Q: How can a nanobody grip a helical surface where greasy isoleucines lie among charged and polar side chains? The target comes from a rosid protein, the retrovirus-related Pol polyprotein from transposon TNT 1-94.

Target sequence: MKYTKKDTIRQRSIIGNYYHWEMTEEKDIKIQINEYHKLLEDLKSKNLFLPNVFILELLIEKLLENWTNYKKHLKHRHKKISLTDLITHIIIEDANRKECAVAKAKSLATKANVV

Starting nanobody: QVQLVETGGGLVQPGGSLRLSCTASGFTVSDYIMTWYRQAPGKQRELVAVILSSDDRANYTDSVRGRFTISRDNTKNMVYLQMNSLKPEDTAVYYCNVLDSESWGQGTQVTVSS

Computed backbone of the complex, before any changes:
Amino acid sequence: MKYTKKDTIRQRSIIGNYYHWEMTEEKDIKIQINEYHKLLEDLKSKNLFLPNVFILELLIEKLLENWTNYKKHLKHRHKKISLTDLITHIIIEDANRKECAVAKAKSLATKANVV
Amino acid sequence: QVQLVETGGGLVQPGGSLRLSCTASGFTVSDYIMTWYRQAPGKQRELVAVILSSDDRANYTDSVRGRFTISRDNTKNMVYLQMNSLKPEDTAVYYCNVLDSESWGQGTQVTVSS
């Protein structure tokens, strides 16, 4: 199979998208996990395979500073985990955080009414 | 634009089986991580199952592992939850969702009772 200039440019773009990808506070974490997963699928579609350990550890390291305690918990696990395990754990943790944020917002609104 | 419609719930005896269906419109299910959640009366909505985009790898919470199977049919743009060996504790409204959406459908009621 011969590679064209168009094929080479597409491969560089896919690698660039993966390399430059960052999480931000402005997007929901679940949306950003799906972005990461789609970047991995794009790499696979061009026969660019990354080791599973690299995929997992990079996603953990990209978690924002407000996830620091959760990152520490993940790094101290002795168990081998899959990408689906990691994604599942992040989704569960995000749901827990959103529940806590709703409770805090209600408490703050109550305090503002008293003052 | 994004719509998710859950069907297939019902009343079933313990040990029974049900297959839930999720019809998606406004997006292609193979492009996204898809999930099933459930909410029992007086409890918070909890994750049940996850299926990754395009490669059919899946995961489950411990309470359903080995009994439930998430799958999809990309030709019909549908996601399924096959529920076997149902227990009274599985009684809940079940919702499918896509990770890029905060929209929820009406859900489908599953009741496991003798």

A: It has to cover the greasy parts without stranding polar groups away from water. All structures and binding effects here are predictions, not experimental findings. Numbering is sequential along each chain, not by an antibody scheme. Each step mutates the parent, the best binder so far.

Q: Is mutating CDR2's Asn59 to Lys predicted to strengthen binding?

A: No, predicted binding is far weaker. Asn59 rests against target Thr84 and hydrogen-bonds to target Asp85 and Thr88. The variant has no reliable placement, so the cause is uncertain, but lysine may be too long here.

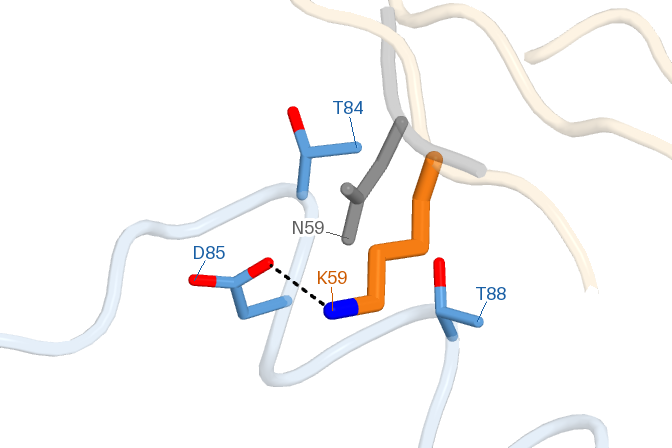
Binder Asn59 to Lys beside target Thr84, Asp85 and Thr88, with the old side chain gray, the new one orange and target residues blue. Each close-up shows one of several predicted models, with close polar atoms joined by dashes; the text follows the consensus of the predictions, so the two can differ.

Q: Does Asn59 to Pro leave predicted binding unchanged?

A: Yes, roughly. Proline gives up the hydrogen bonds and only grazes target Asp85, while binder Val50 meets target Thr84 and some other contacts lapse. Those bonds seem dispensable when the replacement is compact. Asn59 stays.

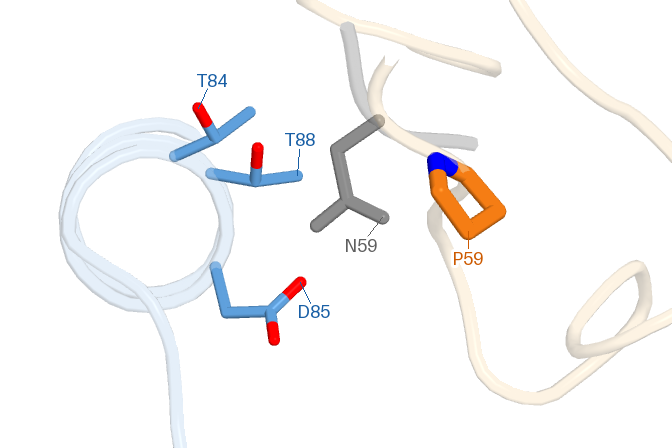
Binder Asn59 to Pro, with target Thr84, Asp85 and Thr88.

Q: Does Asp100 to Ile, in CDR3, gain or lose predicted affinity?

A: Neither, so Asp100 stays. Both residues touch target Ile31, and isoleucine also reaches target Asn34, but its greasier surface brings no evident benefit.

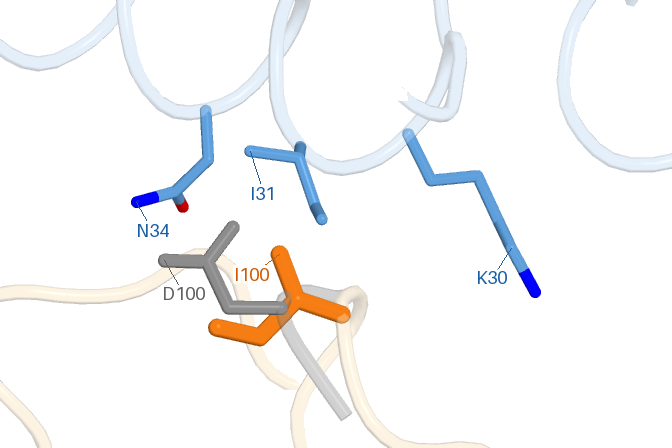
Binder Asp100 to Ile, with target Lys30, Ile31 and Asn34.

Q: Will Tyr32 to Asn, in CDR1, let the binder engage more strongly?

A: Yes, more strongly in the prediction, and this becomes the parent. Tyrosine only brushes target Asn34, whereas asparagine hydrogen-bonds to it and to target Lys38. Binder Ser53 also gains a bond to target Glu41. A short amide probably fits this polar patch better than a bulky ring.

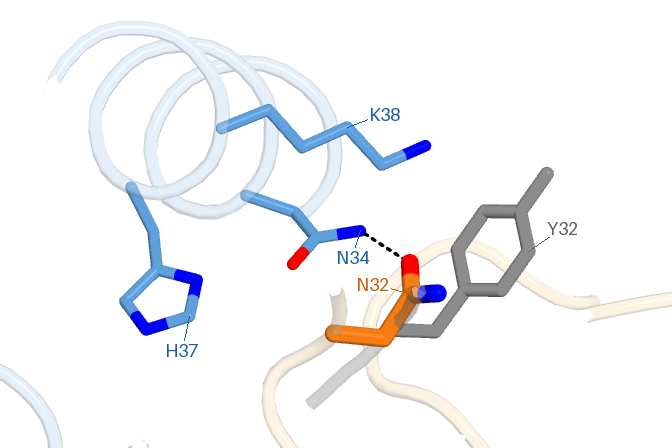
Binder Tyr32 to Asn, with target Asn34, His37 and Lys38.

Q: Do Leu52 to Ile, Ser53 to Asp and Leu99 to Lys together leave binding unchanged?

A: No, predicted binding drops steeply, and the parent stands. In CDR2, its Leu52 touches target Leu83 and Thr84, and Ser53 hydrogen-bonds to target His37 and Glu41. In CDR3, Leu99 nestles against target Lys30, Ile33 and Ile91. Either new charge could face a like charge, but no dependable complex emerges and no mutation can be singled out.

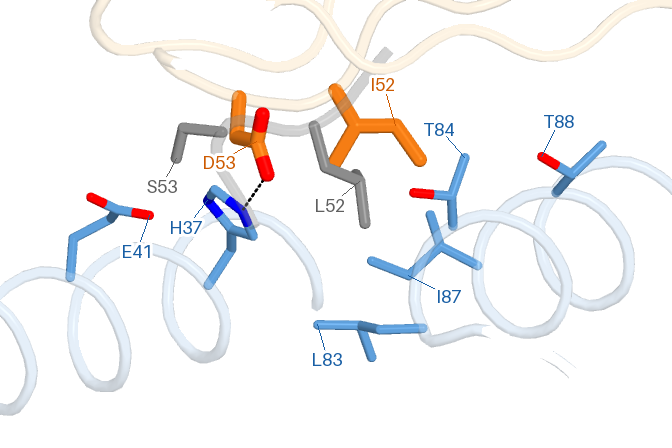
Binder Leu52 to Ile and Ser53 to Asp, with target His37, Glu41, Leu83 and Thr84.

Q: With Ser53 to Gly, Asp56 to Gly and Asp100 to Ser, is affinity gained or lost?

A: Predicted affinity is gained, and all three carry forward. Gly53 keeps the backbone bond to target His37 while shedding serine's side-chain bonds. Position 56, in CDR2, has no lasting contact either way. Ser100 still touches target Ile31 and Asn34, without aspartate's hydrogen bond to the latter. Binder Ser54 gains a backbone bond to target Glu41, while binder Asn32 loses its bond to target Lys38. CDR2 may settle more comfortably, but the credit belongs to the set.

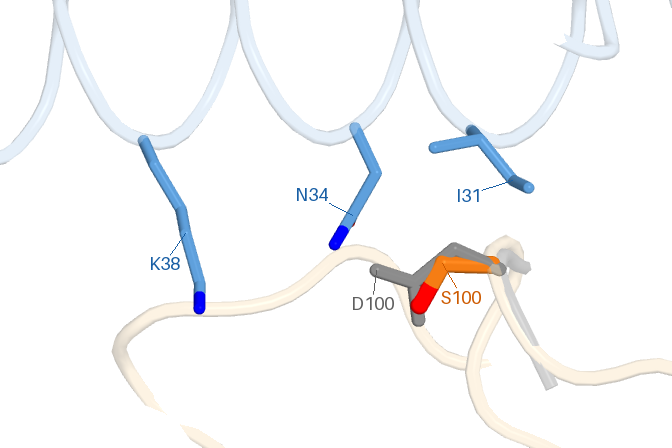
Binder Asp100 to Ser, with target Ile31, Asn34 and Lys38.

Q: Is Leu52 to Asp expected to tighten binding?

A: No, predicted binding is about the same, so Leu52 stays. Leucine touches target His37, Leu83 and Thr84. Aspartate hydrogen-bonds to that histidine but sits near the like charge of target Glu41. The binder's Val50 and Leu47 gain contacts while its CDR1 loses bonds to target Asn34, so the effects may cancel.

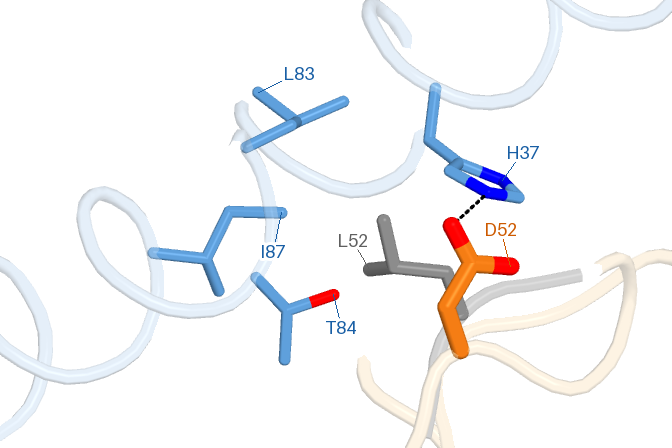
Binder Leu52 to Asp, with target His37, Leu83 and Thr84.

Q: Does Val29 to Ile, in CDR1, leave binding unchanged?

A: No, computed binding goes up, making this the parent. Neither residue keeps contact with the target. However, binder Asp31 now meets target Lys38 and Glu41, and its backbone bonds to target His37. The larger side chain may reshape the loop from behind.

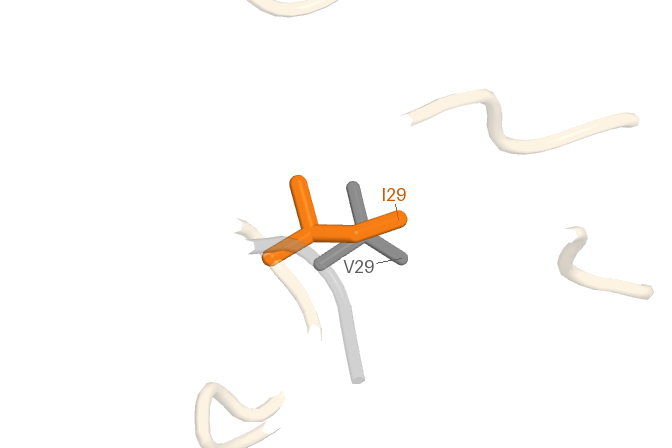
Binder Val29 to Ile, with no target residue near enough to draw.

Q: Explain whether Leu99 to Glu gains or loses affinity.

A: It loses a great deal of predicted affinity and is dropped. Leucine covers target Ile33, Ile91 and Lys30. The variant cannot be placed with confidence, but burying a carboxylate against isoleucines is probably costly, even with lysine nearby.

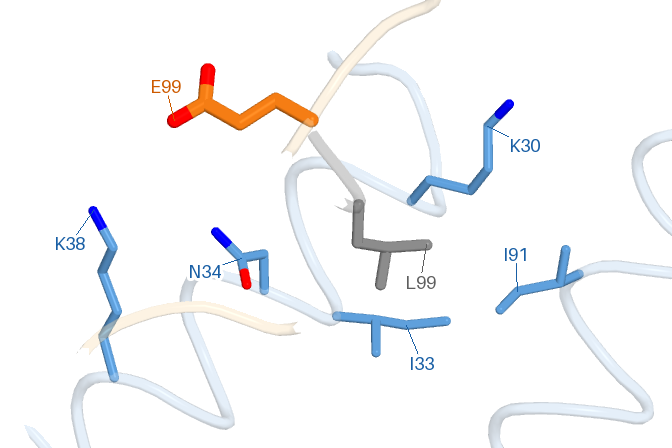
Binder Leu99 to Glu, laid onto the parent's pose, with target Lys30, Ile33 and Ile91.

Q: Will Leu52 to Asn give a stronger hold?

A: No, a weaker one is predicted, so Leu52 remains. Asparagine only skims target His37 and Thr84, where leucine sits snugly. Binder Gly53 loses its bond to target His37, and binder Asp55 its salt bridge to target Lys44, despite gains elsewhere. Since aspartate is tolerated, the trouble may be lost contact with the histidine rather than polarity itself.

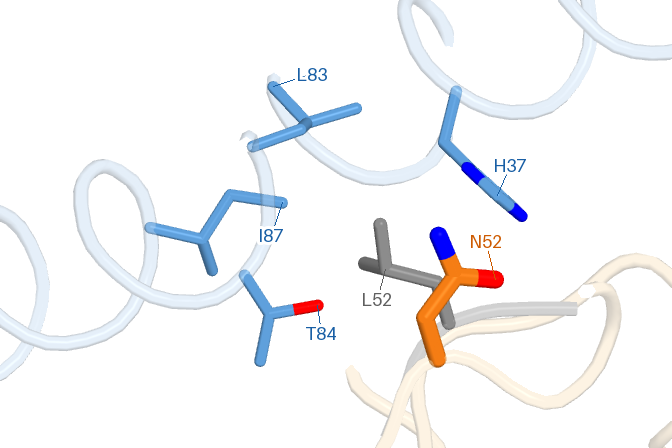
Binder Leu52 to Asn, with target His37 and Thr84.

Q: Does Leu99 to Phe leave binding unchanged?

A: No, modelled binding goes down, and Leu99 stays. The ring keeps leucine's partners and adds target Asn34 and Ile87. But binder Ser100 loses touch with target Asn34, and binder Glu102 switches its salt bridge from target Lys30 to Lys98. The extra bulk may displace CDR3.

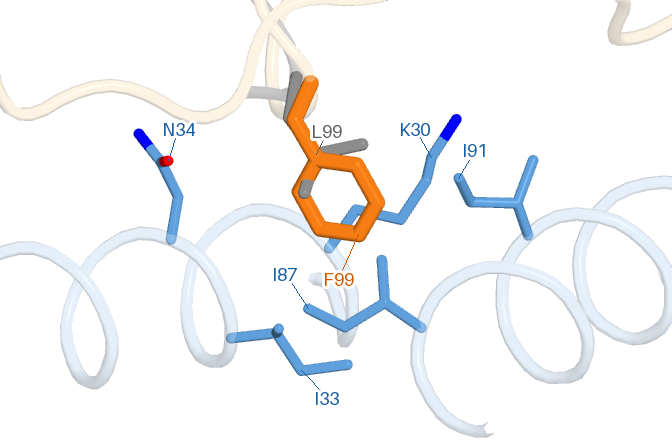
Binder Leu99 to Phe, with target Lys30, Ile33, Asn34, Ile87 and Ile91.

Q: Does Ser100 to Thr gain or lose affinity?

A: Neither; predicted affinity is conserved and Ser100 stays. Both touch target Ile31 and Asn34, so the extra methyl seems to add little.

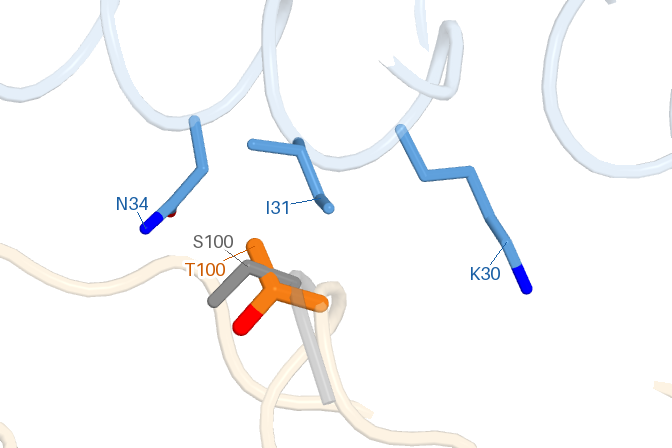
Binder Ser100 to Thr, with target Ile31 and Asn34.

Q: Will Arg57 to Ser, in CDR2, make the binder engage more strongly?

A: No, about as strongly in the prediction, so Arg57 remains. Arginine merely grazes target Asn52 and Thr84, and serine only the latter, suggesting a peripheral position.

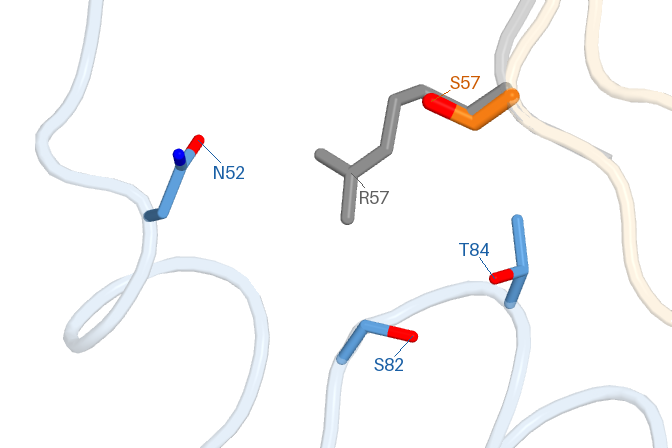
Binder Arg57 to Ser, with target Asn52 and Thr84.

Q: Does Glu102 to Ser, in CDR3, leave predicted binding unchanged?

A: Yes, essentially, and Glu102 stays. Glutamate forms a salt bridge with target Lys30 but lies near target Asp28. Serine has no lasting contact, so attraction and repulsion may vanish together.

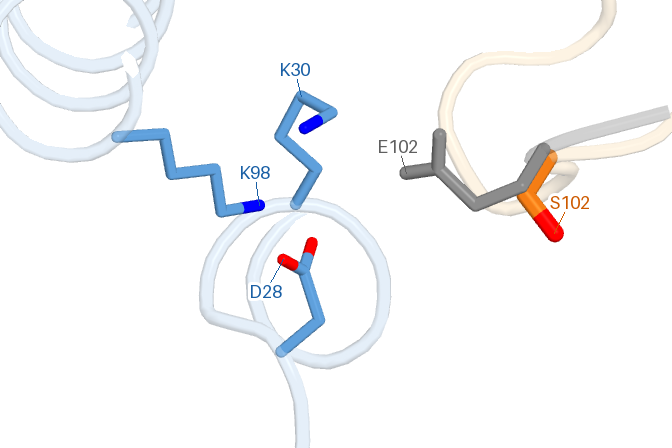
Binder Glu102 to Ser, with target Asp28 and Lys30.

Q: Is affinity gained or lost with Ser54 to Asp, in CDR2?

A: Neither, by prediction, and Ser54 is kept. Its hydrogen bonds to target Glu41 give way to a like-charge approach. The contacts don't explain why this costs so little.

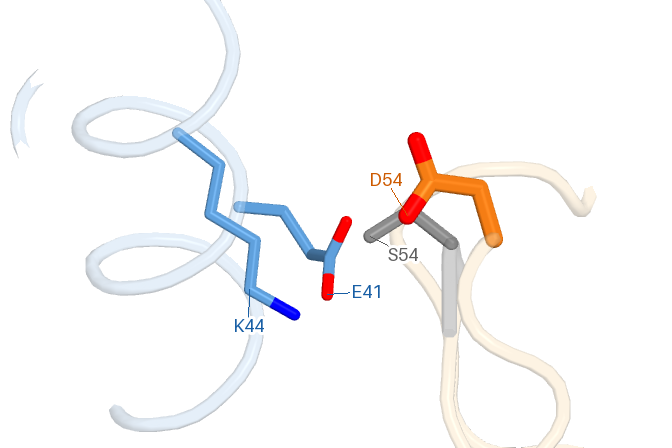
Binder Ser54 to Asp, with target Glu41 and Lys44.

Q: Will Asp31 to Trp, Asn59 to His and Leu99 to Asp together strengthen binding?

A: No, predicted binding is much weaker, and none is kept. The parent's Asp31 meets target His37, Lys38 and Glu41, its Asn59 bonds to target Thr84, Asp85 and Thr88, and its Leu99 covers the isoleucine patch. No trustworthy complex emerges. Asp99 is suspect given the glutamate result, but its effect is not isolated.

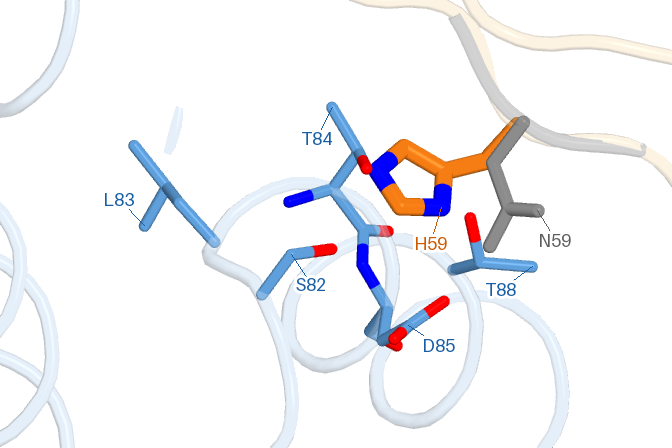
Binder Asn59 to His, laid onto the parent's pose, with target Thr84, Asp85 and Thr88.

Q: Do Asn32 to Tyr, Leu99 to Met and Ser100 to Gln leave binding unchanged?

A: No, expected binding goes down, so the parent stands. Tyrosine forfeits the hydrogen bond to target Asn34. Methionine keeps leucine's partners and adds target Ile87, while glutamine keeps serine's. Undoing the earlier gain at binder position 32 is a plausible cause, though the others may contribute.

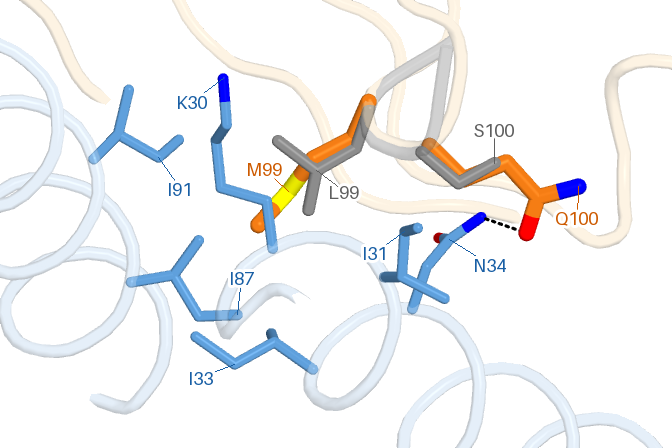
Binder Leu99 to Met and Ser100 to Gln, with target Lys30, Ile31, Ile33, Asn34, Ile87 and Ile91.

Q: Which design is best overall?

A: The one carrying Val29 to Ile, Tyr32 to Asn, Ser53 to Gly, Asp56 to Gly and Asp100 to Ser. It is predicted to bind far better than the start, with a confidently modelled interface.

Final nanobody: QVQLVETGGGLVQPGGSLRLSCTASGFTISDNIMTWYRQAPGKQRELVAVILGSDGRANYTDSVRGRFTISRDNTKNMVYLQMNSLKPEDTAVYYCNVLSSESWGQGTQVTVSS

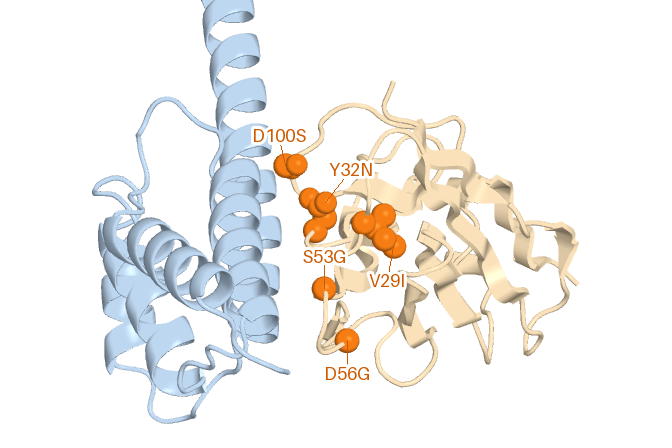
The final complex, target pale blue and binder pale orange, with side chains that differ from the start as orange spheres.

Q: What does this target want from a binder?

A: The predictions favor a medium-sized hydrophobic residue at binder position 99, against target Lys30, Ile33 and Ile91. Leucine does best, while glutamate is very costly and phenylalanine also falls short.

Along the target's Asn34, His37 and Glu41, they favor a short amide at binder position 32 and close backbone contact from CDR1 and CDR2. Binder Ile29 seems to help indirectly, and Gly53, Gly56 and Ser100 help as a set.

Binder position 52 appears to need firm contact with target His37, which leucine or aspartate supplies and asparagine does not. Position 59 suits compact asparagine or proline, and lysine is best avoided. Binder positions 54, 57, 100 and 102 tolerate the single mutations tried, so extra contacts alone do not ensure stronger predicted binding.